Researcher: The target is a DNA-binding helix-turn-helix protein from Mobiluncus mulieris.

Target sequence: MSNAIAVRRVRLADMARKPREIRELDKALSAILKAIWIKSGLLQKDLGDEIGVSQDRISTVLRGLSPIGVGEADALCQALGLDLLPVLAAAEWMVYGQPPEGFTRQEQIDVAALFEAAARYRD

Starting nanobody sequence: EVQLVESGGGLVQTGDSLRLSCAASGSSAPPSLMAWFRQAPGKQRELVARVNNYGSILYADFAKVRFTISRDTAKQTVYLQMSSLRPEDTAVYYCAVLVRYERYWGQGTQVTVSS

Predicted starting complex, target first:
Amino acid sequence: MSNAIAVRRVRLADMARKPREIRELDKALSAILKAIWIKSGLLQKDLGDEIGVSQDRISTVLRGLSPIGVGEADALCQALGLDLLPVLAAAEWMVYGQPPEGFTRQEQIDVAALFEAAARYRD
Amino acid sequence: EVQLVESGGGLVQTGDSLRLSCAASGSSAPPSLMAWFRQAPGKQRELVARVNNYGSILYADFAKVRFTISRDTAKQTVYLQMSSLRPEDTAVYYCAVLVRYERYWGQGTQVTVSS
């Protein structure tokens, strides 16, 4: 289903003109990843070993104190059993206040669950 | 509604092998993670091994050599093959799963390794 991809591209292009606001999206992404990491029960050092970064890097990213690269986010998602696309959609919802459109009902449920899980770890 | 049924624990001798099983049922979605944890008396619960929905496996340091985690996706079942068991492996072993980003625990199965 290509509709979700088209909707996301339009939104990303609209946002590309403000690189400093990427920090708010980074914080939202970190909050989602932190929420799922806590529920997973995995140690940060083991996550770091799995994806090839230090424990300190995992800690800094999950605390929202450093931006995460797209490849690094994807690796963390796979380690946590997440798909990157719903995670990014939930992060965008947190920053811009609009639930995603153009997703299937199942995808919307997944995104909403991630959005709600992260609410407990904002700030 | 998510139910985890653990089996395979028991009393064994140092050097023996043991295979734990955990079957998940009643889930509206496949688990994104399936894992084994253990808790010895007076200790905190600790990860033993985890397999995720991508097939990626992670072991705790103490488990890397002697334990093997595997899953049967069709049965939604995770296994832990434990080899060369030692008295310090004595613990209650718990199955855990993540479904819809919530963690569920099994009841635990006792493993006792005599010297």

Modeller: Every structure and binding outcome here is a computed prediction, not a measurement.

Researcher: Could L33M strengthen the nanobody's binding? Its Leu33, in CDR1 and numbered sequentially along the chain, rests against target Ser40 and Leu80.

Modeller: Yes, a large gain is predicted, so this becomes the parent, the design we build on. Met33 keeps only the Ser40 contact, while binder Asn52 gains a hydrogen bond to the target's Ala79 backbone. Binder Leu47 and Ser56 lose contacts, so the reason is unclear.

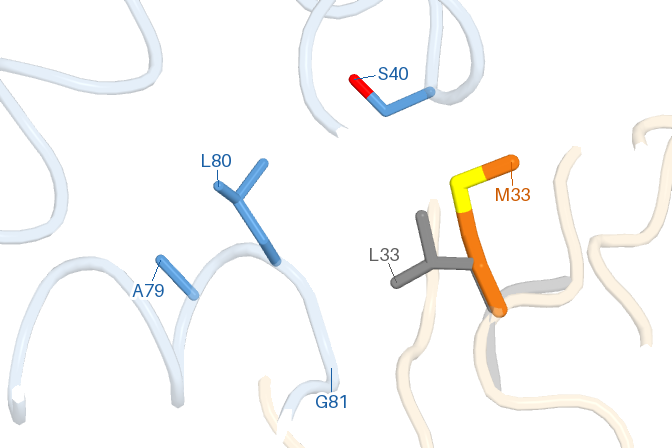
L33M, with the old side chain gray, the new one orange, and target Ser40, Ala79 and Leu80 blue. The close-ups each come from a single predicted structure, whose polar contacts are dashed; the text counts only contacts that most of the models share.

Researcher: Is R103D worth making? Arg103 in CDR3 lies against target Lys39 and hydrogen-bonds to its backbone.

Modeller: Probably not; binding is predicted to fall sharply, and no reliable pose emerges. An acid might seem to suit a lysine, but aspartate's short side chain cannot donate a hydrogen bond, which may matter more.

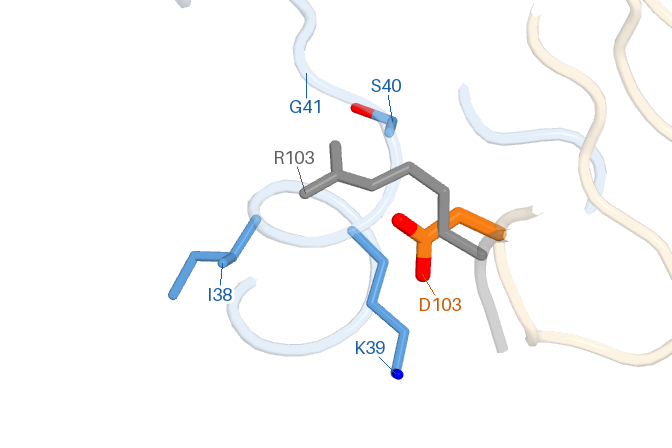
R103D beside target Ile38, Lys39 and Ser40.

Researcher: Does N53D/S56Y/Y101R/R103E improve binding? Binder Asn53 and Arg103 bond to the target backbone at Gly81 and Lys39, and Ser56 grazes target Glu50. Binder Tyr101 sits among target Ile36, Leu82, Asp110, Ala113 and Leu114.

Modeller: No, the prediction is a major regression, without a dependable pose. Putting a charge into Tyr101's largely hydrophobic site may contribute, but no substitution is isolated.

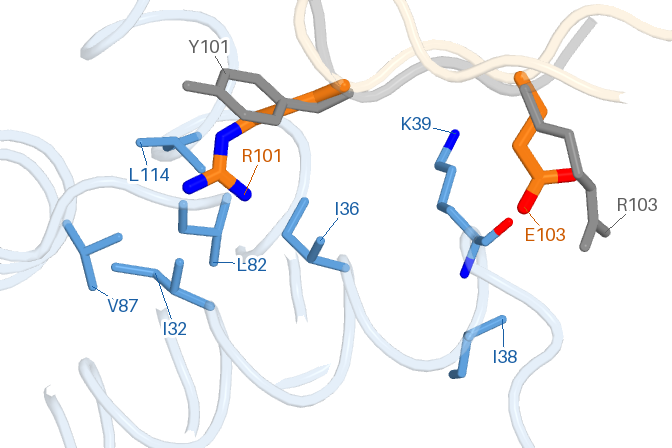
Y101R/R103E laid onto the parent's pose, near target Ile36, Lys39, Leu82 and Leu114.

Researcher: Is Y54W/R100D/Y101F/R103F better than the parent? Besides Tyr101 and Arg103, it replaces binder Arg100, which touches target Ile109, and Tyr54, which covers target Gln78, Gly81 and Leu82 and hydrogen-bonds to Asp83 and the Leu82 backbone.

Modeller: No, it is modelled as a long step backward. The binder cannot be placed with confidence, so contacts cannot show which change is responsible.

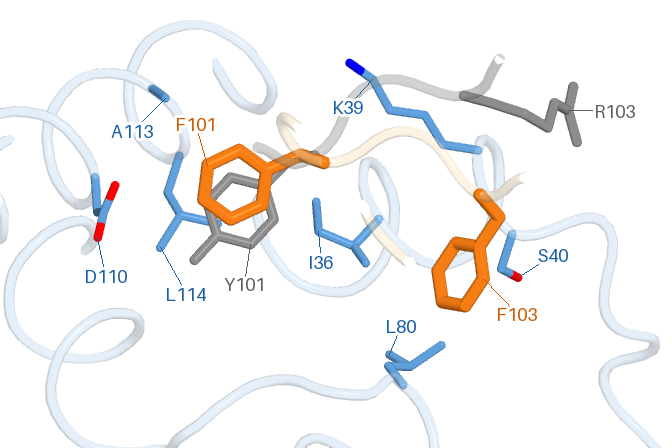
Y101F/R103F with target Ile36, Lys39, Asp110 and Leu114.

Researcher: Does M33P leave binding intact? The parent's Met33 leans on target Ser40.

Modeller: No, predicted binding is badly impaired, with no trustworthy pose. Proline lacks methionine's reach and constrains the backbone, which could distort the end of CDR1.

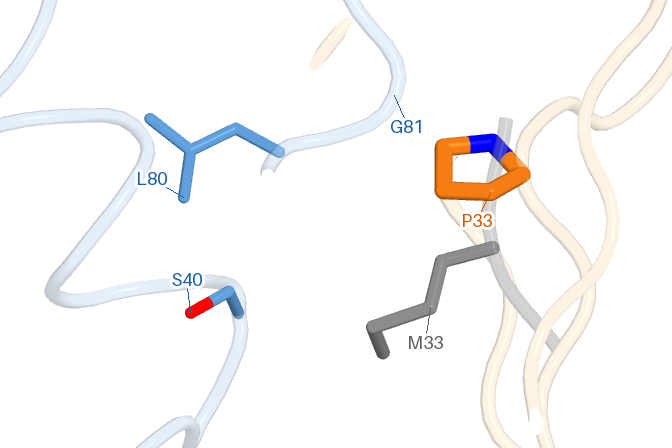
M33P near target Ser40, Leu80 and Gly81.

Researcher: What is expected of Y101G, which takes the binder's ring away from the target patch around Ile36 and Leu114?

Modeller: Binding is likely weaker than the parent's. In the model, Gly101 only brushes target Ile36 and Lys39. Binder Ser56 regains a hydrogen bond to target Glu50, and binder Asp61 no longer sits close to the like charge of target Asp46, but the lost packing presumably outweighs both.

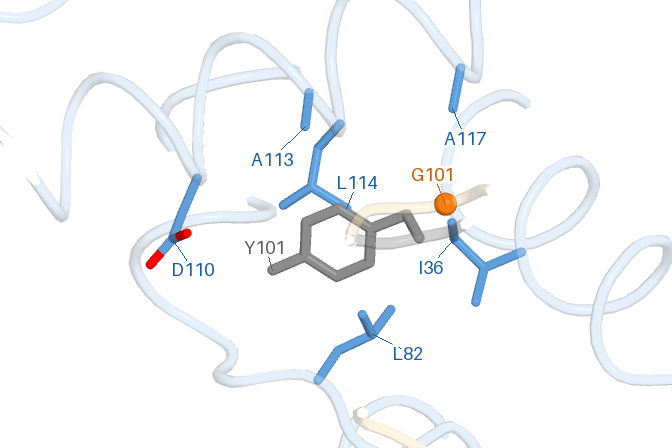
Y101G among target Ile36, Leu82, Ala113 and Leu114.

Researcher: Could Y54N/L98R/Y101T/R103K boost binding? It replaces both of those interface tyrosines, plus binder Leu98 and Arg103, which lie against target Lys39.

Modeller: No, it is predicted to reduce binding greatly, leaving no credible pose. Losing two rings and adding positive charge near Lys39 are both plausible causes.

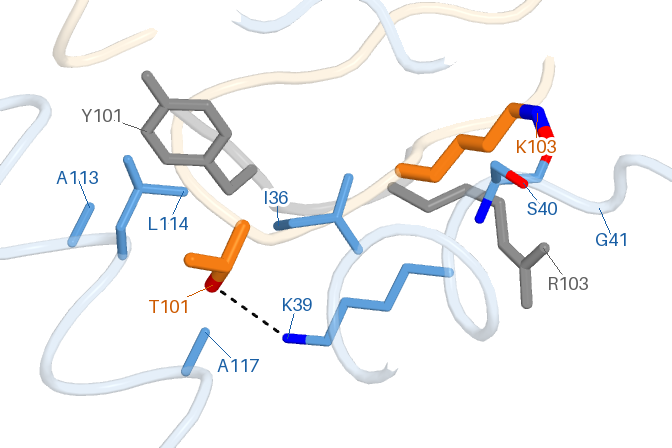
Y101T/R103K with target Ile36, Lys39 and Leu114.

Researcher: Is R100S worthwhile? Binder Arg100 rests on target Ile109.

Modeller: Not for binding; little change is expected, and the parent keeps arginine. Ser100 makes no lasting target contact, suggesting that the Ile109 contact contributes little.

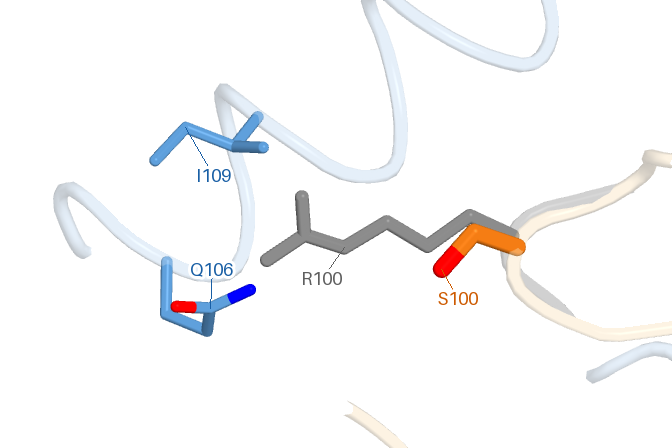
R100S near target Gln106 and Ile109.

Researcher: Does N52L represent an improvement? Asn52 in CDR2 hydrogen-bonds to the target backbone at Gln78 and Ala79.

Modeller: No, a severe regression is predicted, and the pose is uncertain. Leucine is similar in size, but its side chain cannot hydrogen-bond, so it probably leaves those backbone groups unsatisfied.

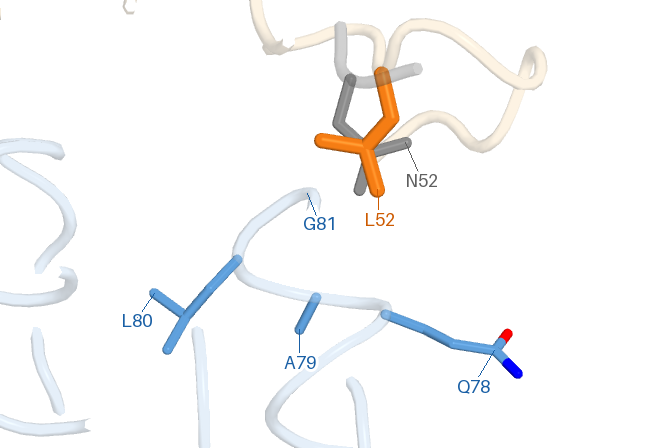
N52L beside target Gln78, Ala79 and Leu80.

Researcher: Does S28T/A29S/M33L/L98I improve on the parent? Binder Ser28 and Ala29 have no stable target contact, while Met33 and Leu98 meet target Ser40 and Lys39, respectively.

Modeller: No, it is a big step back in the predictions, with no settled pose. It undoes the favorable L33M, which may explain much of the loss, though the other changes could contribute.

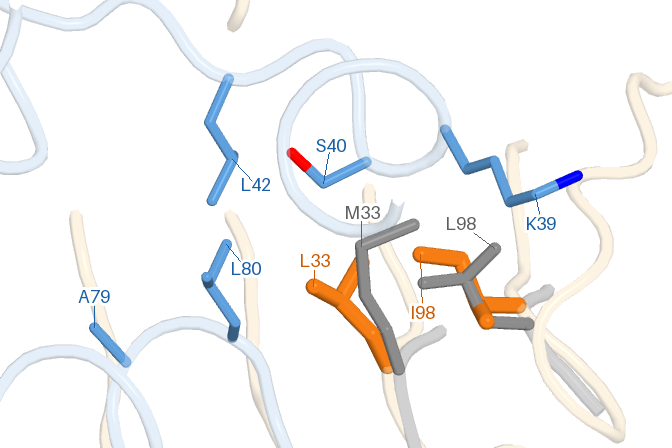
M33L/L98I with target Lys39, Ser40 and Leu80.

Researcher: Does binding survive N53D/Y54F/R100F/Y101F? Binder Asn53 and Tyr54 hydrogen-bond to the target's Gly81 to Asp83 loop, while Arg100 and Tyr101 contact the target helix bearing Ile109 and Leu114.

Modeller: No, computed binding is heavily impaired, and no convincing pose remains. Removing hydrogen-bond donors from CDR2 could matter, but that cannot be separated from the CDR3 changes.

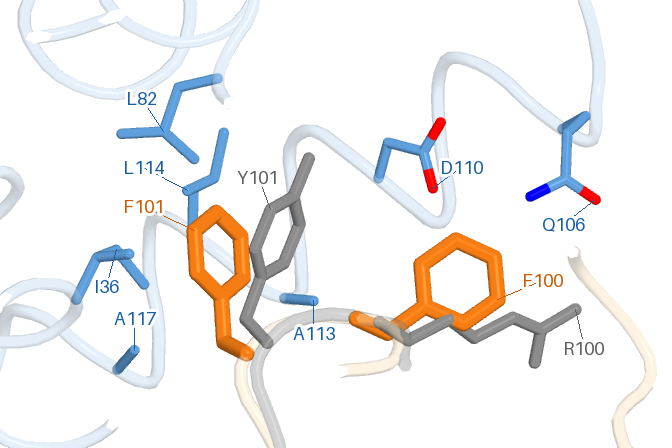
R100F/Y101F laid onto the parent's pose, near target Ile36, Gln106, Asp110 and Leu114.

Researcher: How should Y101I compare with the parent? Binder Tyr101 spans target Ile36, Leu82, Asp110, Ala113 and Leu114.

Modeller: Binding is predicted to be much weaker. Ile101 keeps Ile36, Ala113 and Leu114, but binder Asn52 and Asn53 lose their bonds to target Ala79 and Gly81, and binder Leu98 leaves target Lys39. Although binder Leu47 and Ser56 regain contacts, even glycine costs less, so the branched side chain may shift how the binder sits.

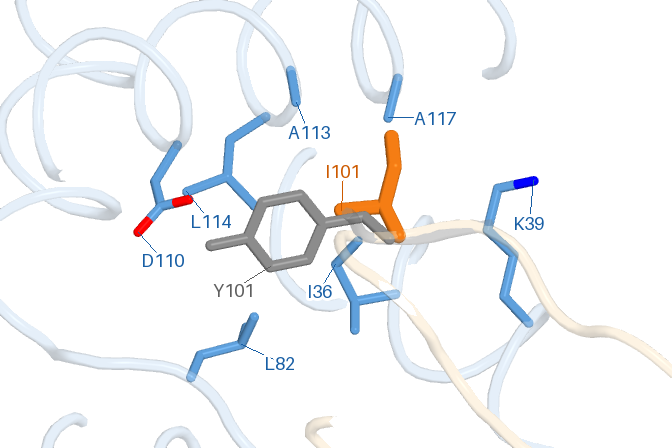
Y101I among target Ile36, Leu82, Ala113 and Leu114.

Researcher: Could S32L tighten binding? Ser32 in CDR1 sits against target Gly81.

Modeller: No, it is expected to reduce binding. Leu32 only skims target Leu80, Gly81 and Leu82, so a small residue may fit this loop better.

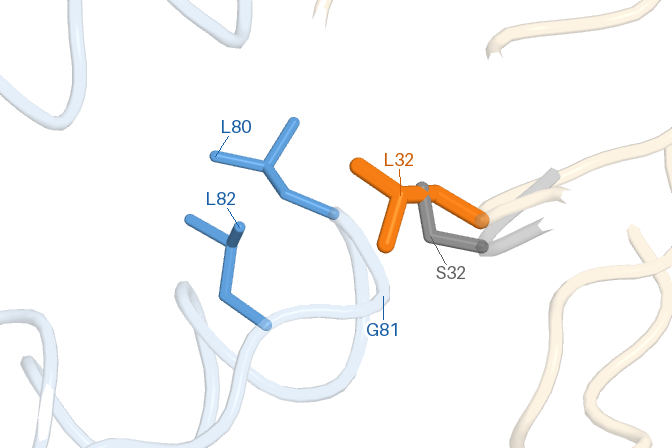
S32L beside target Leu80, Gly81 and Leu82.

Researcher: Is N53Q worth it? Binder Asn53 touches target Gly81 and hydrogen-bonds to its backbone.

Modeller: Probably not; a steep fall in binding is predicted. Gln53 keeps both interactions, and binder Leu47, Ser56 and Leu58 add contacts, but binder Asn52 loses its bond to target Ala79. The extra methylene may push CDR2 out of register.

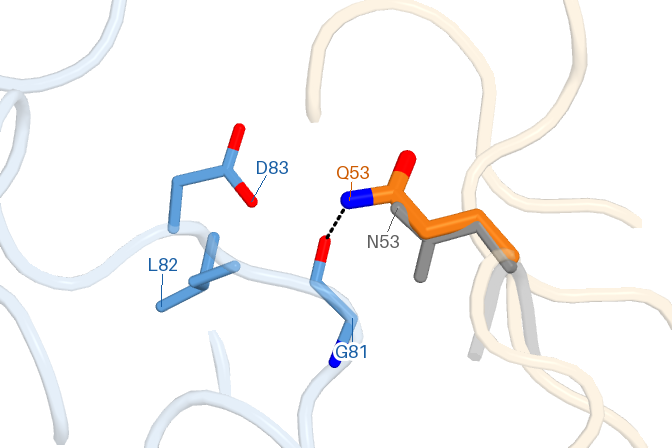
N53Q with target Gly81, Leu82 and Asp83.

Researcher: Is M33L/Y54R/S56R/L98I an improvement? In order, the old binder residues meet target Ser40, the Gln78 to Asp83 stretch, Glu50 (faintly) and Lys39.

Modeller: No, it is modelled as a large regression, with no reliable placement. Giving up Met33 is again a suspect, and two nearby arginines might also disturb CDR2.

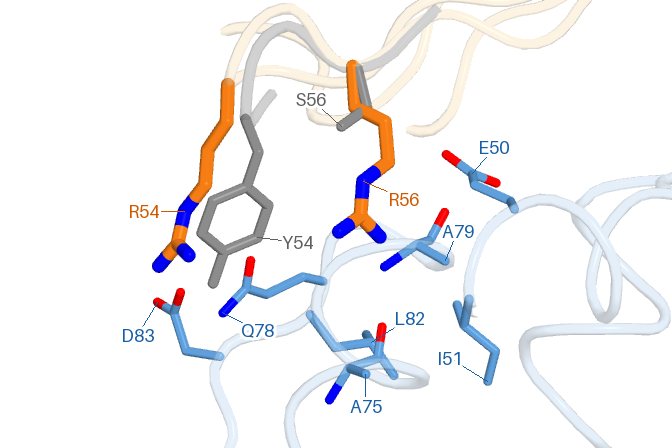
Y54R/S56R laid onto the parent's pose, near target Glu50, Gln78 and Asp83.

Researcher: Is S28T/Y54F/S56N/I57L an advance on the parent? Binder Ser28 and Ile57 make no consistent contact, Ser56 grazes target Glu50, and Tyr54 hydrogen-bonds to target Leu82 and Asp83 alongside its ring packing.

Modeller: Yes, an improvement is predicted, and this becomes the parent. Phe54 still covers target Gln78, Gly81 and Leu82, so the hydrogen bonds appear dispensable. Binder Thr28 stays free, Asn56 brushes target Glu50 and Gln78, and Leu57 brushes Glu50. Framework Leu47 returns to target Leu42. No single substitution can take the credit.

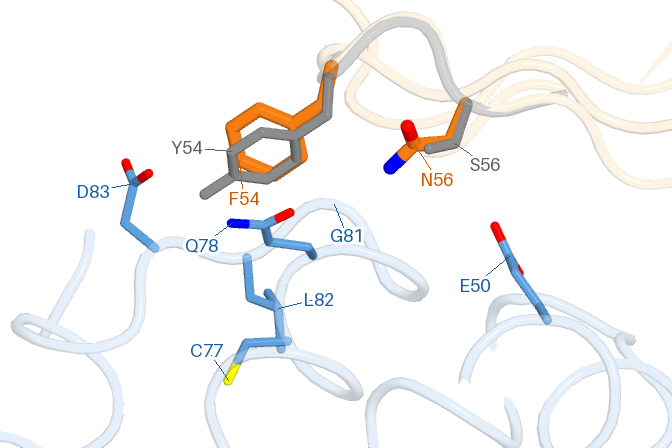
Y54F/S56N with target Glu50, Gln78, Gly81 and Leu82.

Researcher: Does R50K/F54R/L58D/E102Q preserve binding? Binder Arg50 touches target Leu42, pairs with Glu50 and bonds to the Ala79 backbone. Binder Phe54 covers the target's Gly81 region, Leu58 meets target Leu42 and Asp46, and Glu102 pairs with target Lys39.

Modeller: No, predicted binding suffers greatly. Lys50 keeps arginine's contacts and Arg54 forms salt bridges with target Asp74 and Asp83. However, Asp58 approaches the like charge of target Glu50, Gln102 loses the salt bridge, and binder Asn52 and Asn53 lose their bonds to target Ala79 and Gly81. These costs seem to outweigh the gains, including new hydrogen bonds from binder Ser32 and Asn56.

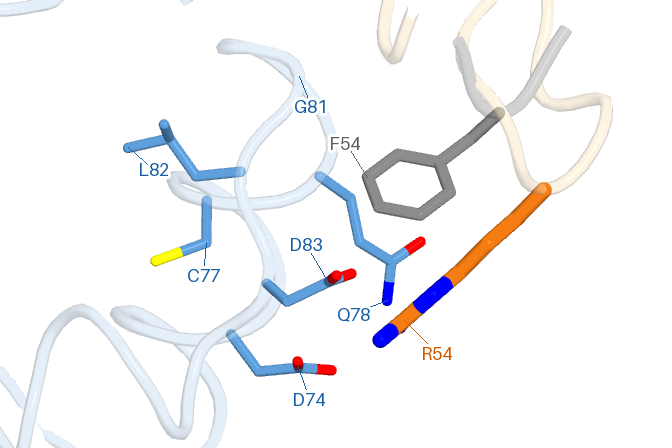
F54R near target Asp74, Gln78 and Asp83.

Researcher: What is the expected outcome of S32V? In this parent, Ser32 only lightly touches target Gly81.

Modeller: Binding is predicted to weaken. Val32 makes the same faint contact, so contacts do not explain the loss, although leucine also fares worse than serine here.

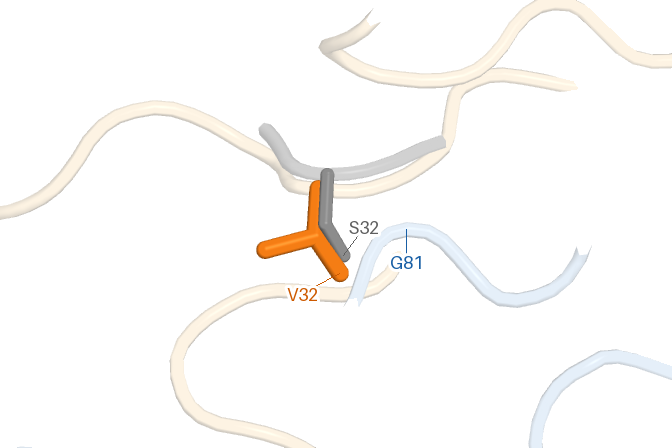
S32V beside target Gly81.

Researcher: Could R50K/R100E/Y101R/R103Y boost binding? Binder Arg50 pairs with target Glu50, and Arg100 skims target Gln106, Ile109 and Asp110. Binder Tyr101 occupies the hydrophobic patch, and Arg103 holds target Lys39.

Modeller: No, a large reduction is predicted, with no dependable pose. Changes at binder positions 101 and 103 are likely contributors, since other substitutions there are harmful alone.

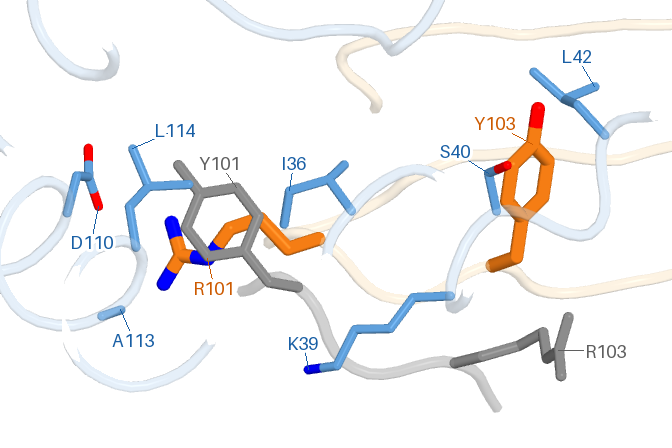
Y101R/R103Y with target Ile36, Lys39, Asp110 and Leu114.

Researcher: Which design is best overall?

Modeller: S28T/L33M/Y54F/S56N/I57L is predicted to bind far better than the starting nanobody, with moderate confidence in its modelled interface.

Its sequence is: EVQLVESGGGLVQTGDSLRLSCAASGSTAPPSMMAWFRQAPGKQRELVARVNNFGNLLYADFAKVRFTISRDTAKQTVYLQMSSLRPEDTAVYYCAVLVRYERYWGQGTQVTVSS

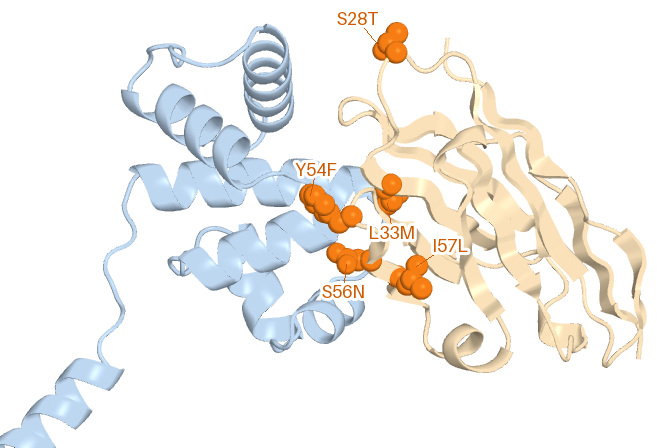
The whole final complex, with the target pale blue, the binder pale orange and side chains that differ from the start as orange spheres.

Researcher: What does this target want from a binder?

Modeller: The predictions favor short polar side chains that hydrogen-bond to the target backbone from Gln78 to Gly81. Binder Asn52 and Asn53 do this, and even lengthening Asn53 to glutamine is costly. Nearby, they favor a small Ser32, a flexible Met33 against target Ser40, and a ring at binder position 54, although phenylalanine is supported only in combination.

In CDR3, they favor Tyr101 on target Ile36, Leu82, Ala113 and Leu114, and Arg103 at target Lys39, accompanied by binder Leu98 and Glu102. Binder position 100 tolerates serine. The best design also keeps salt bridges from binder Arg50 and Asp61 to target Glu50 and Lys45, and sets binder Phe37, Leu47 and Leu58 against the target's Gly41 and Leu42 loop, though none of these is tested alone.

The predictions argue against larger hydrophobic residues at binder position 32, proline at 33, leucine at 52, glycine or isoleucine at 101, and aspartate at 103. Added contacts do not appear to compensate when CDR2 loses its hydrogen bonds to the backbone of target Ala79 and Gly81.